Editing a helical minibinder against RuvC

The surface that the binder covered on RuvC, a crossover junction endodeoxyribonuclease from Paenibacillus, was a largely hydrophobic stretch of β-sheet and a neighboring helix, with polar and charged residues around its edges. The binder was a 73-residue protein with three helices. All the structures and outcomes described here came from computation, and none was measured in an experiment.

Target sequence: MRFVGIDPSTKTGFVALDQFGNVIKAKELTGINRPDPIRMITLVDEIMDHIQPGDQVFIEGFAHAAKGNYVGQMFGIGWGIRMALTRRKVQYTEVTPSQLKKFASGKGNAKKRI

Starting binder sequence: SYILLWLFLLKVYAQYMASGGKPSDDELVKQIKDELKKYFPDLSEEELEKRAKDLKKIIKKLGKKHKKRRKKQ

Predicted starting complex, target first:
Amino acid sequence: MRFVGIDPSTKTGFVALDQFGNVIKAKELTGINRPDPIRMITLVDEIMDHIQPGDQVFIEGFAHAAKGNYVGQMFGIGWGIRMALTRRKVQYTEVTPSQLKKFASGKGNAKKRI
Amino acid sequence: SYILLWLFLLKVYAQYMASGGKPSDDELVKQIKDELKKYFPDLSEEELEKRAKDLKKIIKKLGKKHKKRRKKQ
């Protein structure tokens, strides 16, 4: 049994740990370099190839107030992943962005530079 | 990016689930603070406490969701 974390984006973070908390893999997944929706399809397929039976999947929830040109892509990728998980009957738990941001916010170490 | 954040979150969660959720809230906060010190040795005690309490809330919420799913079976 593994714990799997998914951080949806155009460079989607994928992490998997065993039941003891040891890192099995930690990767950024991007799909192939083509225009959407081809990139979104290949990205979601790549993510699903890393999922194994019995994985406990955790995914970052949608950012409610997000704006900008990339919002549509983020929602597309995020829903694409959720639809693929649901079709394969893989249950997942959402972790809200505000909770993650609160924990991650600190003096210089909370930012996405890690 | 967020990979290290997720690794830390899930490591703490794996330890919590392996214990069967036994740590009290105070014990869990202390365990998280001890782990945070390994990665962020310059954080003040006040900052360690705040971050650990925030992560404890996430861990407990995830544990409750897991328990509810198990009971449906």

At the start, the binder's first helix lay against the target's sheet and reached across to target L100 and F103. The second helix touched F103, and the third ran from there to the target strand holding T93 and V95. Each trial edited the best design so far, called the template, and was compared with it.

Trial 1 made the edit W6V, and the variant was predicted to bind much more weakly. In the binder's first helix, W6 had spanned target G5, F58, I59, E60, V95 and L100. With valine there, the model could not place the binder reliably. Target G5 has no side chain and so leaves room for a broad ring, a space that valine was probably too small to fill.

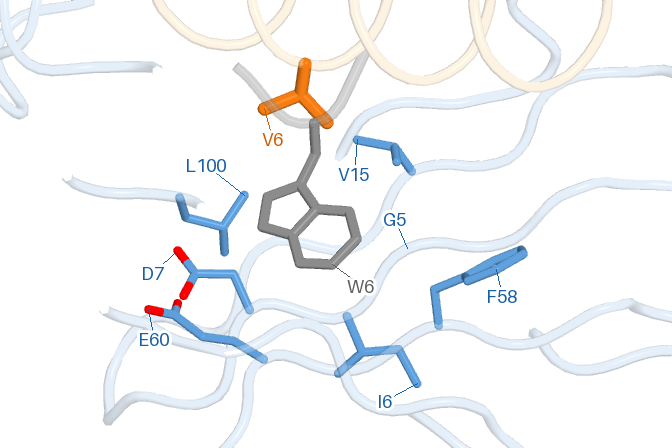
W6V, laid onto the template's pose, is shown near target G5, F58, E60 and L100, with the old side chain gray, the new one orange and target residues blue, as in the other close-ups. The close-ups each come from a single predicted structure, whose polar contacts are dashed; the description keeps to bonds found in a majority of the models.

Trial 2 introduced L10G, which made the modelled interaction far weaker. Binder L10, one turn beyond W6, had rested on target F3, V4, L17 and F58, and the variant had no dependable binding position. Glycine removes the whole side chain and favors helices poorly, so it may have both uncovered this hydrophobic patch and loosened the helix.

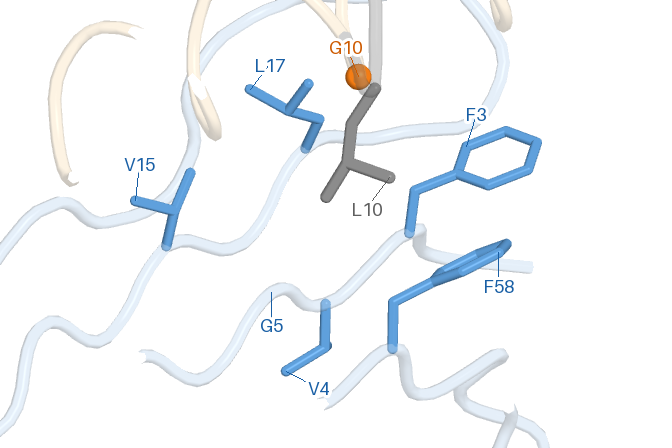
L10G is shown with target F3, V4, L17 and F58.

In trial 3, I3Q/L10V/K65L/R69Q was predicted to be severely damaging. Binder I3 had covered target G13, V15, A26 and K27, and L10 had occupied the patch by target F3. In the third helix, K65 had hydrogen-bonded to the backbone of target E94, and R69 to target T93 and the backbone of Y92. No trustworthy arrangement emerged for the variant. Both ends of the interface had changed, so no single edit could be blamed.

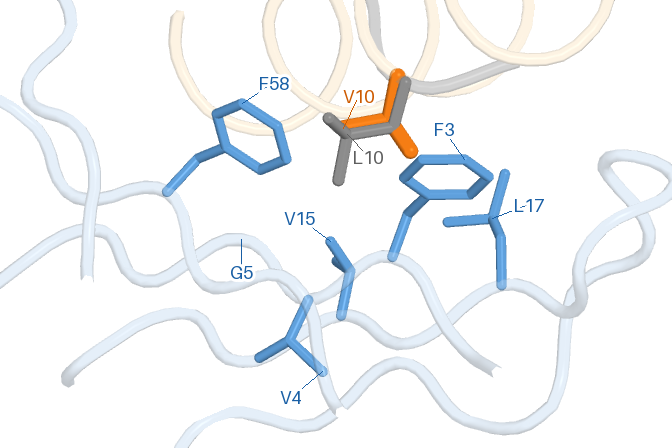
L10V, laid onto the template's pose, is shown with target F3, V4, L17 and F58.

Trial 4 tested Y2F, and predicted binding became much weaker. Y2, in the binder's opening loop, had leaned on target K112, whereas phenylalanine lay against target D7 and G13. Binder S1 also lost its hydrogen bond to target E28, and binder K65 its packing against target T93. The edit removed only a hydroxyl, which suggested that a wholly nonpolar ring was a poor match for this charged edge.

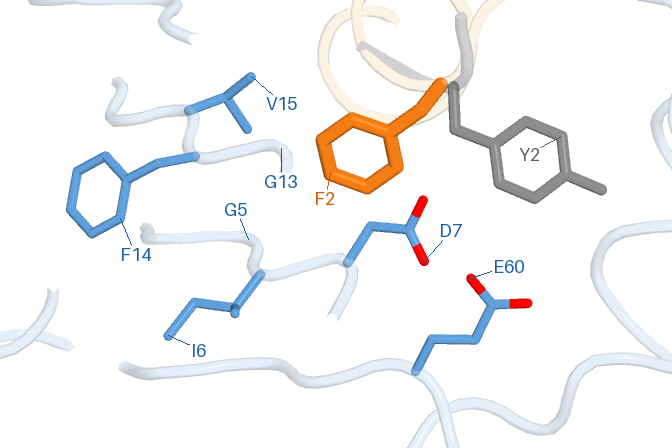
Y2F is shown with target D7, G13 and E60.

With Y13S in trial 5, the modelled interaction weakened sharply. Binder Y13 had extended the first helix's hydrophobic face over target F3 and F58, and after the edit the binder's placement was uncertain. A short, polar serine presumably could not cover these aromatic residues as a tyrosine ring did.

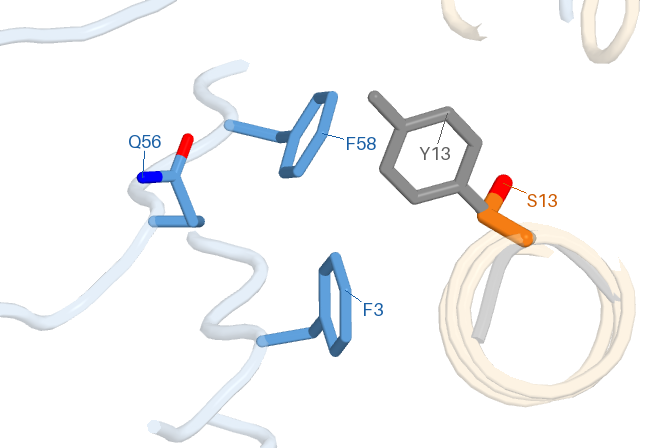
Y13S is shown with target F3, Q56 and F58.

Trial 6 tried W6F, and this variant was expected to bind far more weakly. The tryptophan's reach from target G5 to L100 gave way to a complex that could not be modelled with confidence. Since phenylalanine is also aromatic and hydrophobic, this result and W6V together suggested that the site needed the size and shape of the double ring.

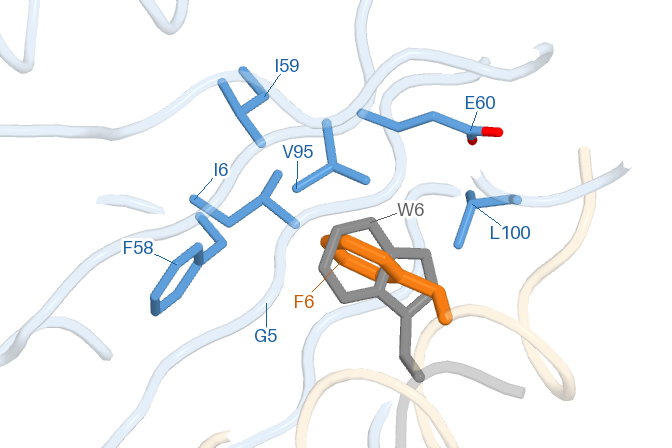
W6F is shown with target G5, F58, E60, V95 and L100.

The combination in trial 7, L4P/L10M/L36I/L62I, was predicted to be very damaging. These binder leucines had touched different parts of the target: L4 met I114, L10 the F3 patch, L36 F103, and L62 F58 and V95. The variant found no convincing position. Proline can disrupt a helix, and isoleucine branches closer to the backbone than leucine, but the edits' separate effects were unknown.

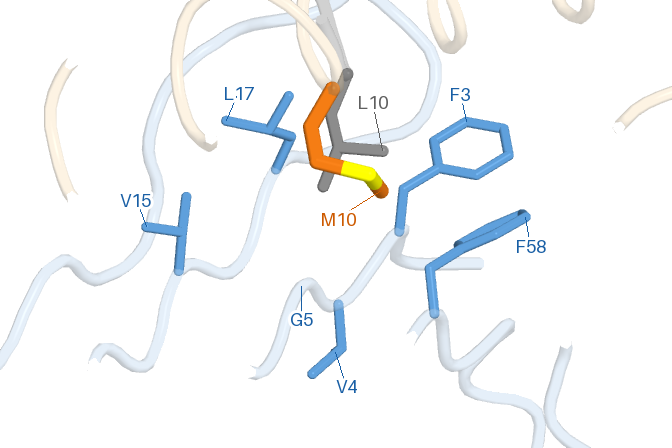
L10M is shown with target F3, V4, L17 and F58.

Trial 8 brought together M17L/R51K/L62I/K65H, and predicted binding fell steeply. Binder M17 had touched target F3, R51 had lain along target F103 and S105, L62 had covered target F58 and V95, and K65 had bonded to the target's E94 backbone. Again the model gave no reliable complex. Fairly conservative edits still alter reach and branching, though which of these mattered could not be told.

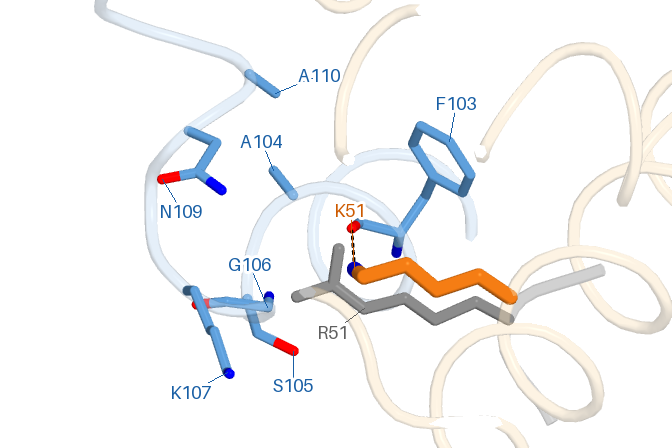
R51K is shown with target F103, A104, S105 and K107.

Trial 9 made the edit Y2Q, and the variant was predicted to bind more tightly. In place of the tyrosine's contact with target K112, glutamine packed against target D7, hydrogen-bonded to it through the binder's backbone, and formed a hydrogen bond with target E60. A flexible amide seemed to suit this acidic spot, consistent with the poor showing of nonpolar phenylalanine. Y2Q entered the template.

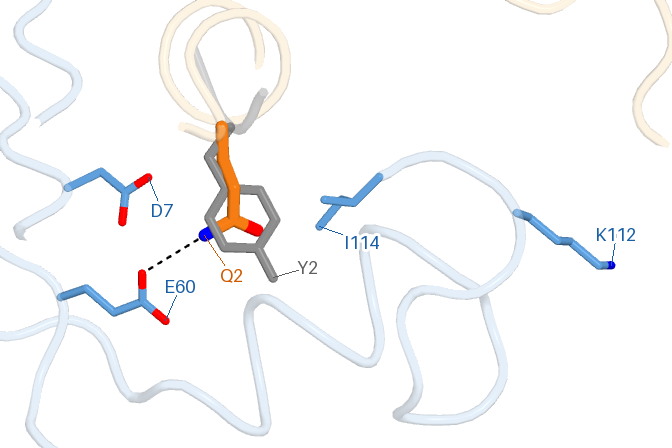
Y2Q is shown with target D7, E60, K112 and I114.

In trial 10, L4W strengthened the modelled interaction. Near the start of the first helix, neither the template's leucine nor the new tryptophan held a consistent contact with the target. Elsewhere, binder W6 gained packing against target D7, and binder D54 against target F103. A small shift in the binder's seating was possible, but the contacts at position 4 did not explain the gain. L4W was carried forward.

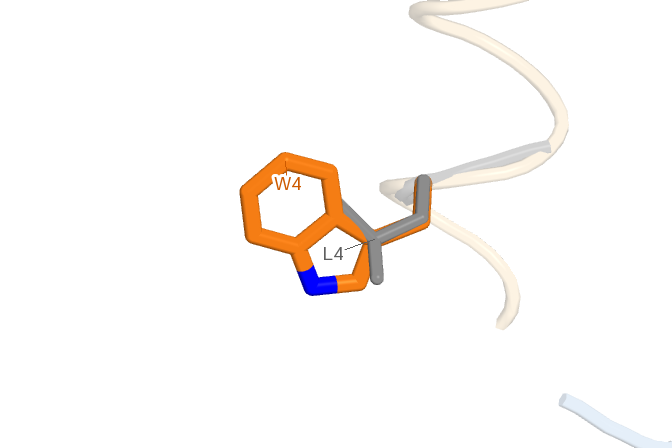
L4W is shown alone, with no target residue near enough to be drawn.

Trial 11 tested L55W, which was predicted to be damaging. In the third helix, both leucine and tryptophan lay against target F103. Binder Y13 gained packing and a hydrogen bond with target Q56, but binder K50 and K65 lost their hydrogen bonds to the target backbone at G106 and E94. The larger ring may have nudged the third helix out of place. The template kept L55.

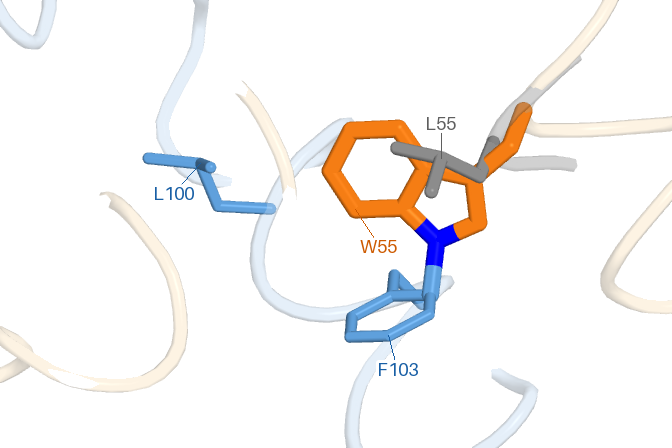
L55W is shown with target L100 and F103.

After S1P/F8A/L10F/L55I in trial 12, the design was predicted to bind much more weakly. Binder S1 had hydrogen-bonded to target E28, F8 and L55 had both pressed on target F103, and L10 had filled the patch beside target F3. The variant could not be positioned with any certainty. Lost hydrogen bonding, thinner cover over F103 and crowding at position 10 were all plausible causes, and none was tested alone.

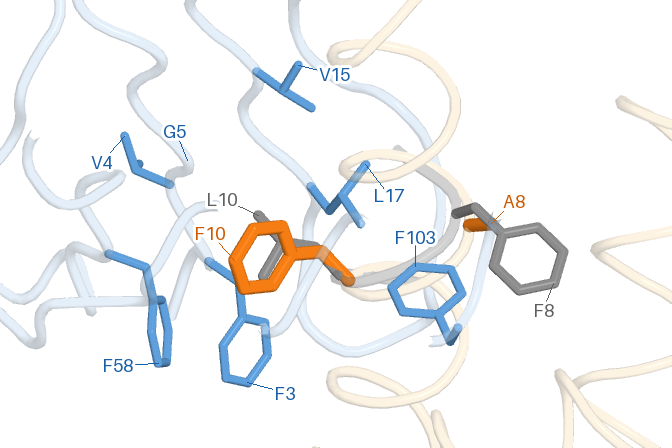
L10F and F8A are shown with target F3, L17, F58 and F103.

Trial 13 introduced K65I, and the modelled interaction got stronger. The third-helix lysine had hydrogen-bonded to the backbone of target E94, while isoleucine packed against target T93. An exposed bond from a flexible lysine competes with water and may have been worth less than a compact nonpolar contact with threonine. K65I joined the template.

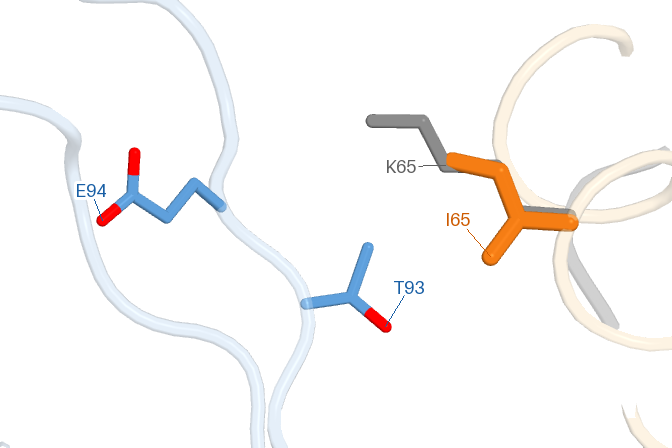
K65I is shown with target T93 and E94.

Trial 14 applied L10G to this updated template, and it was predicted to be strongly damaging. Where leucine had covered target F3, V4, L17 and F58, glycine only grazed F3 and L17. Binder W6 and L9 gained contact with target F3, and Y13 bonded to target Q56. However, binder A14 and M17 lost F3, and I3 lost target G13. The neighbors apparently could not make up for the missing side chain, and the template stayed unchanged.

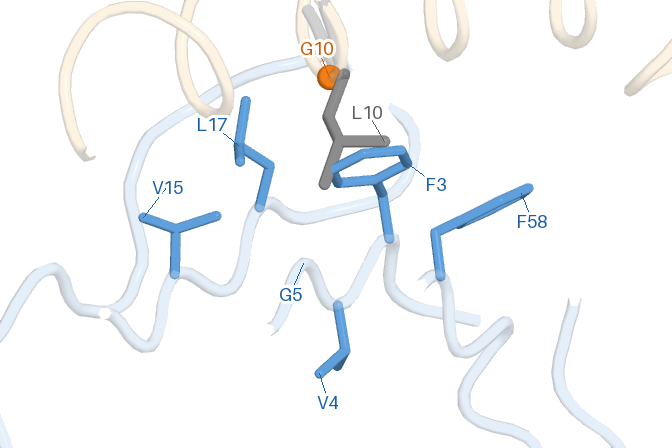
L10G is shown with target F3, V4, L17 and F58.

Trial 15 combined L5V/L10G/A14L/R51S, and the design was predicted to bind more tightly. Binder G10 again made only glancing contact, but L14, a helical turn away, reached target L17 as well as the F3 that alanine had touched. Binder V5 kept target F103 while giving up L100 and A104. Binder S51 also kept F103, left target S105, and traded arginine's hydrogen bond to the target's A104 backbone for one to K107. Elsewhere, binder W4 now met target F103 and K107, and W6 met target F3, which M17 no longer touched.

Because L10G alone had been damaging on the same template, the other edits as a group more than offset it. The likeliest reading was that L14 took over part of the patch vacated by L10, although A14L was never tested by itself. The whole set was carried forward.

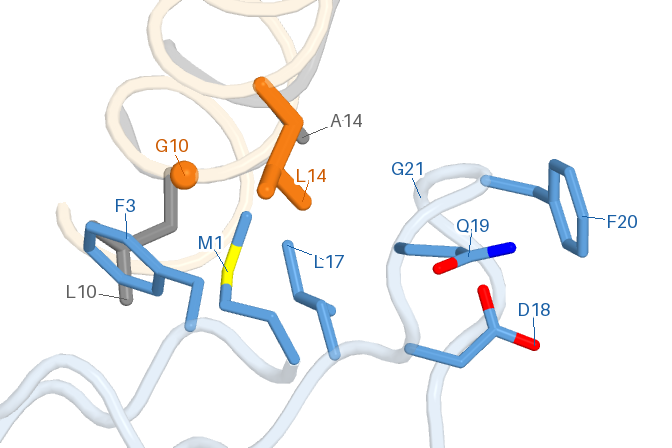
A14L and L10G are shown with target F3, L17 and the loop from D18 to G21.

Trial 16 made the edit L55V, and predicted binding became weaker. Leucine had rested on target F103, whereas the shorter valine touched target L100. Binder V5 also lost F103, W4 lost target K107, and W6 lost target I59. New contacts from binder Q2, W4 and V5 to target K101, L100 and P97, respectively, did not compensate. Taken with L55W, this suggested that leucine's intermediate size fitted best beside F103.

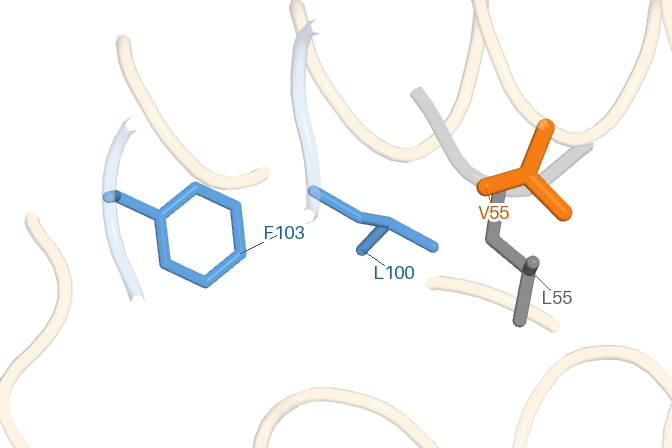
L55V is shown with target L100 and F103.

The best design overall came from trial 15 and carried Y2Q/L4W/L5V/L10G/A14L/R51S/K65I. It had a confidently modelled interface and was predicted to bind much more tightly than the starting design.

Final binder sequence: SQIWVWLFLGKVYLQYMASGGKPSDDELVKQIKDELKKYFPDLSEEELEKSAKDLKKIIKKLGKIHKKRRKKQ

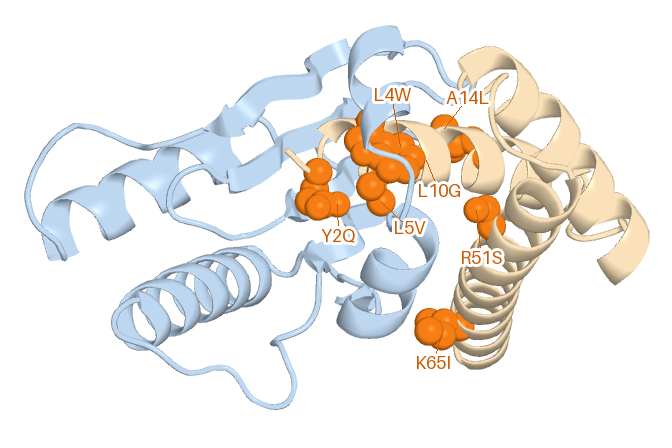
The whole final complex is shown with the target pale blue, the binder pale orange and the side chains that differ from the start as orange spheres.

For this target, the predictions favored a hydrophobic first helix centered on binder W6, with its double ring over target G5 between F58 and L100. They favored the ring of Y13 over target F3 and F58, and a leucine covering target F3 and L17, either at position 10 or, within the combined edit, at position 14. Binder I3, L7 and L62 completed the sheet contacts, though none was tested alone. Around target F103, the preferred design gathered binder W4, V5, F8, L36 and a medium-sized L55.

At the edges, the predictions favored polar glutamine at binder position 2 beside target D7, and isoleucine at position 65 against target T93, with R69 still hydrogen-bonding nearby. They argued against shrinking W6, replacing Y13 with a small polar residue, putting phenylalanine at position 2, making L55 bulkier or shorter, and removing the L10 side chain without compensating edits.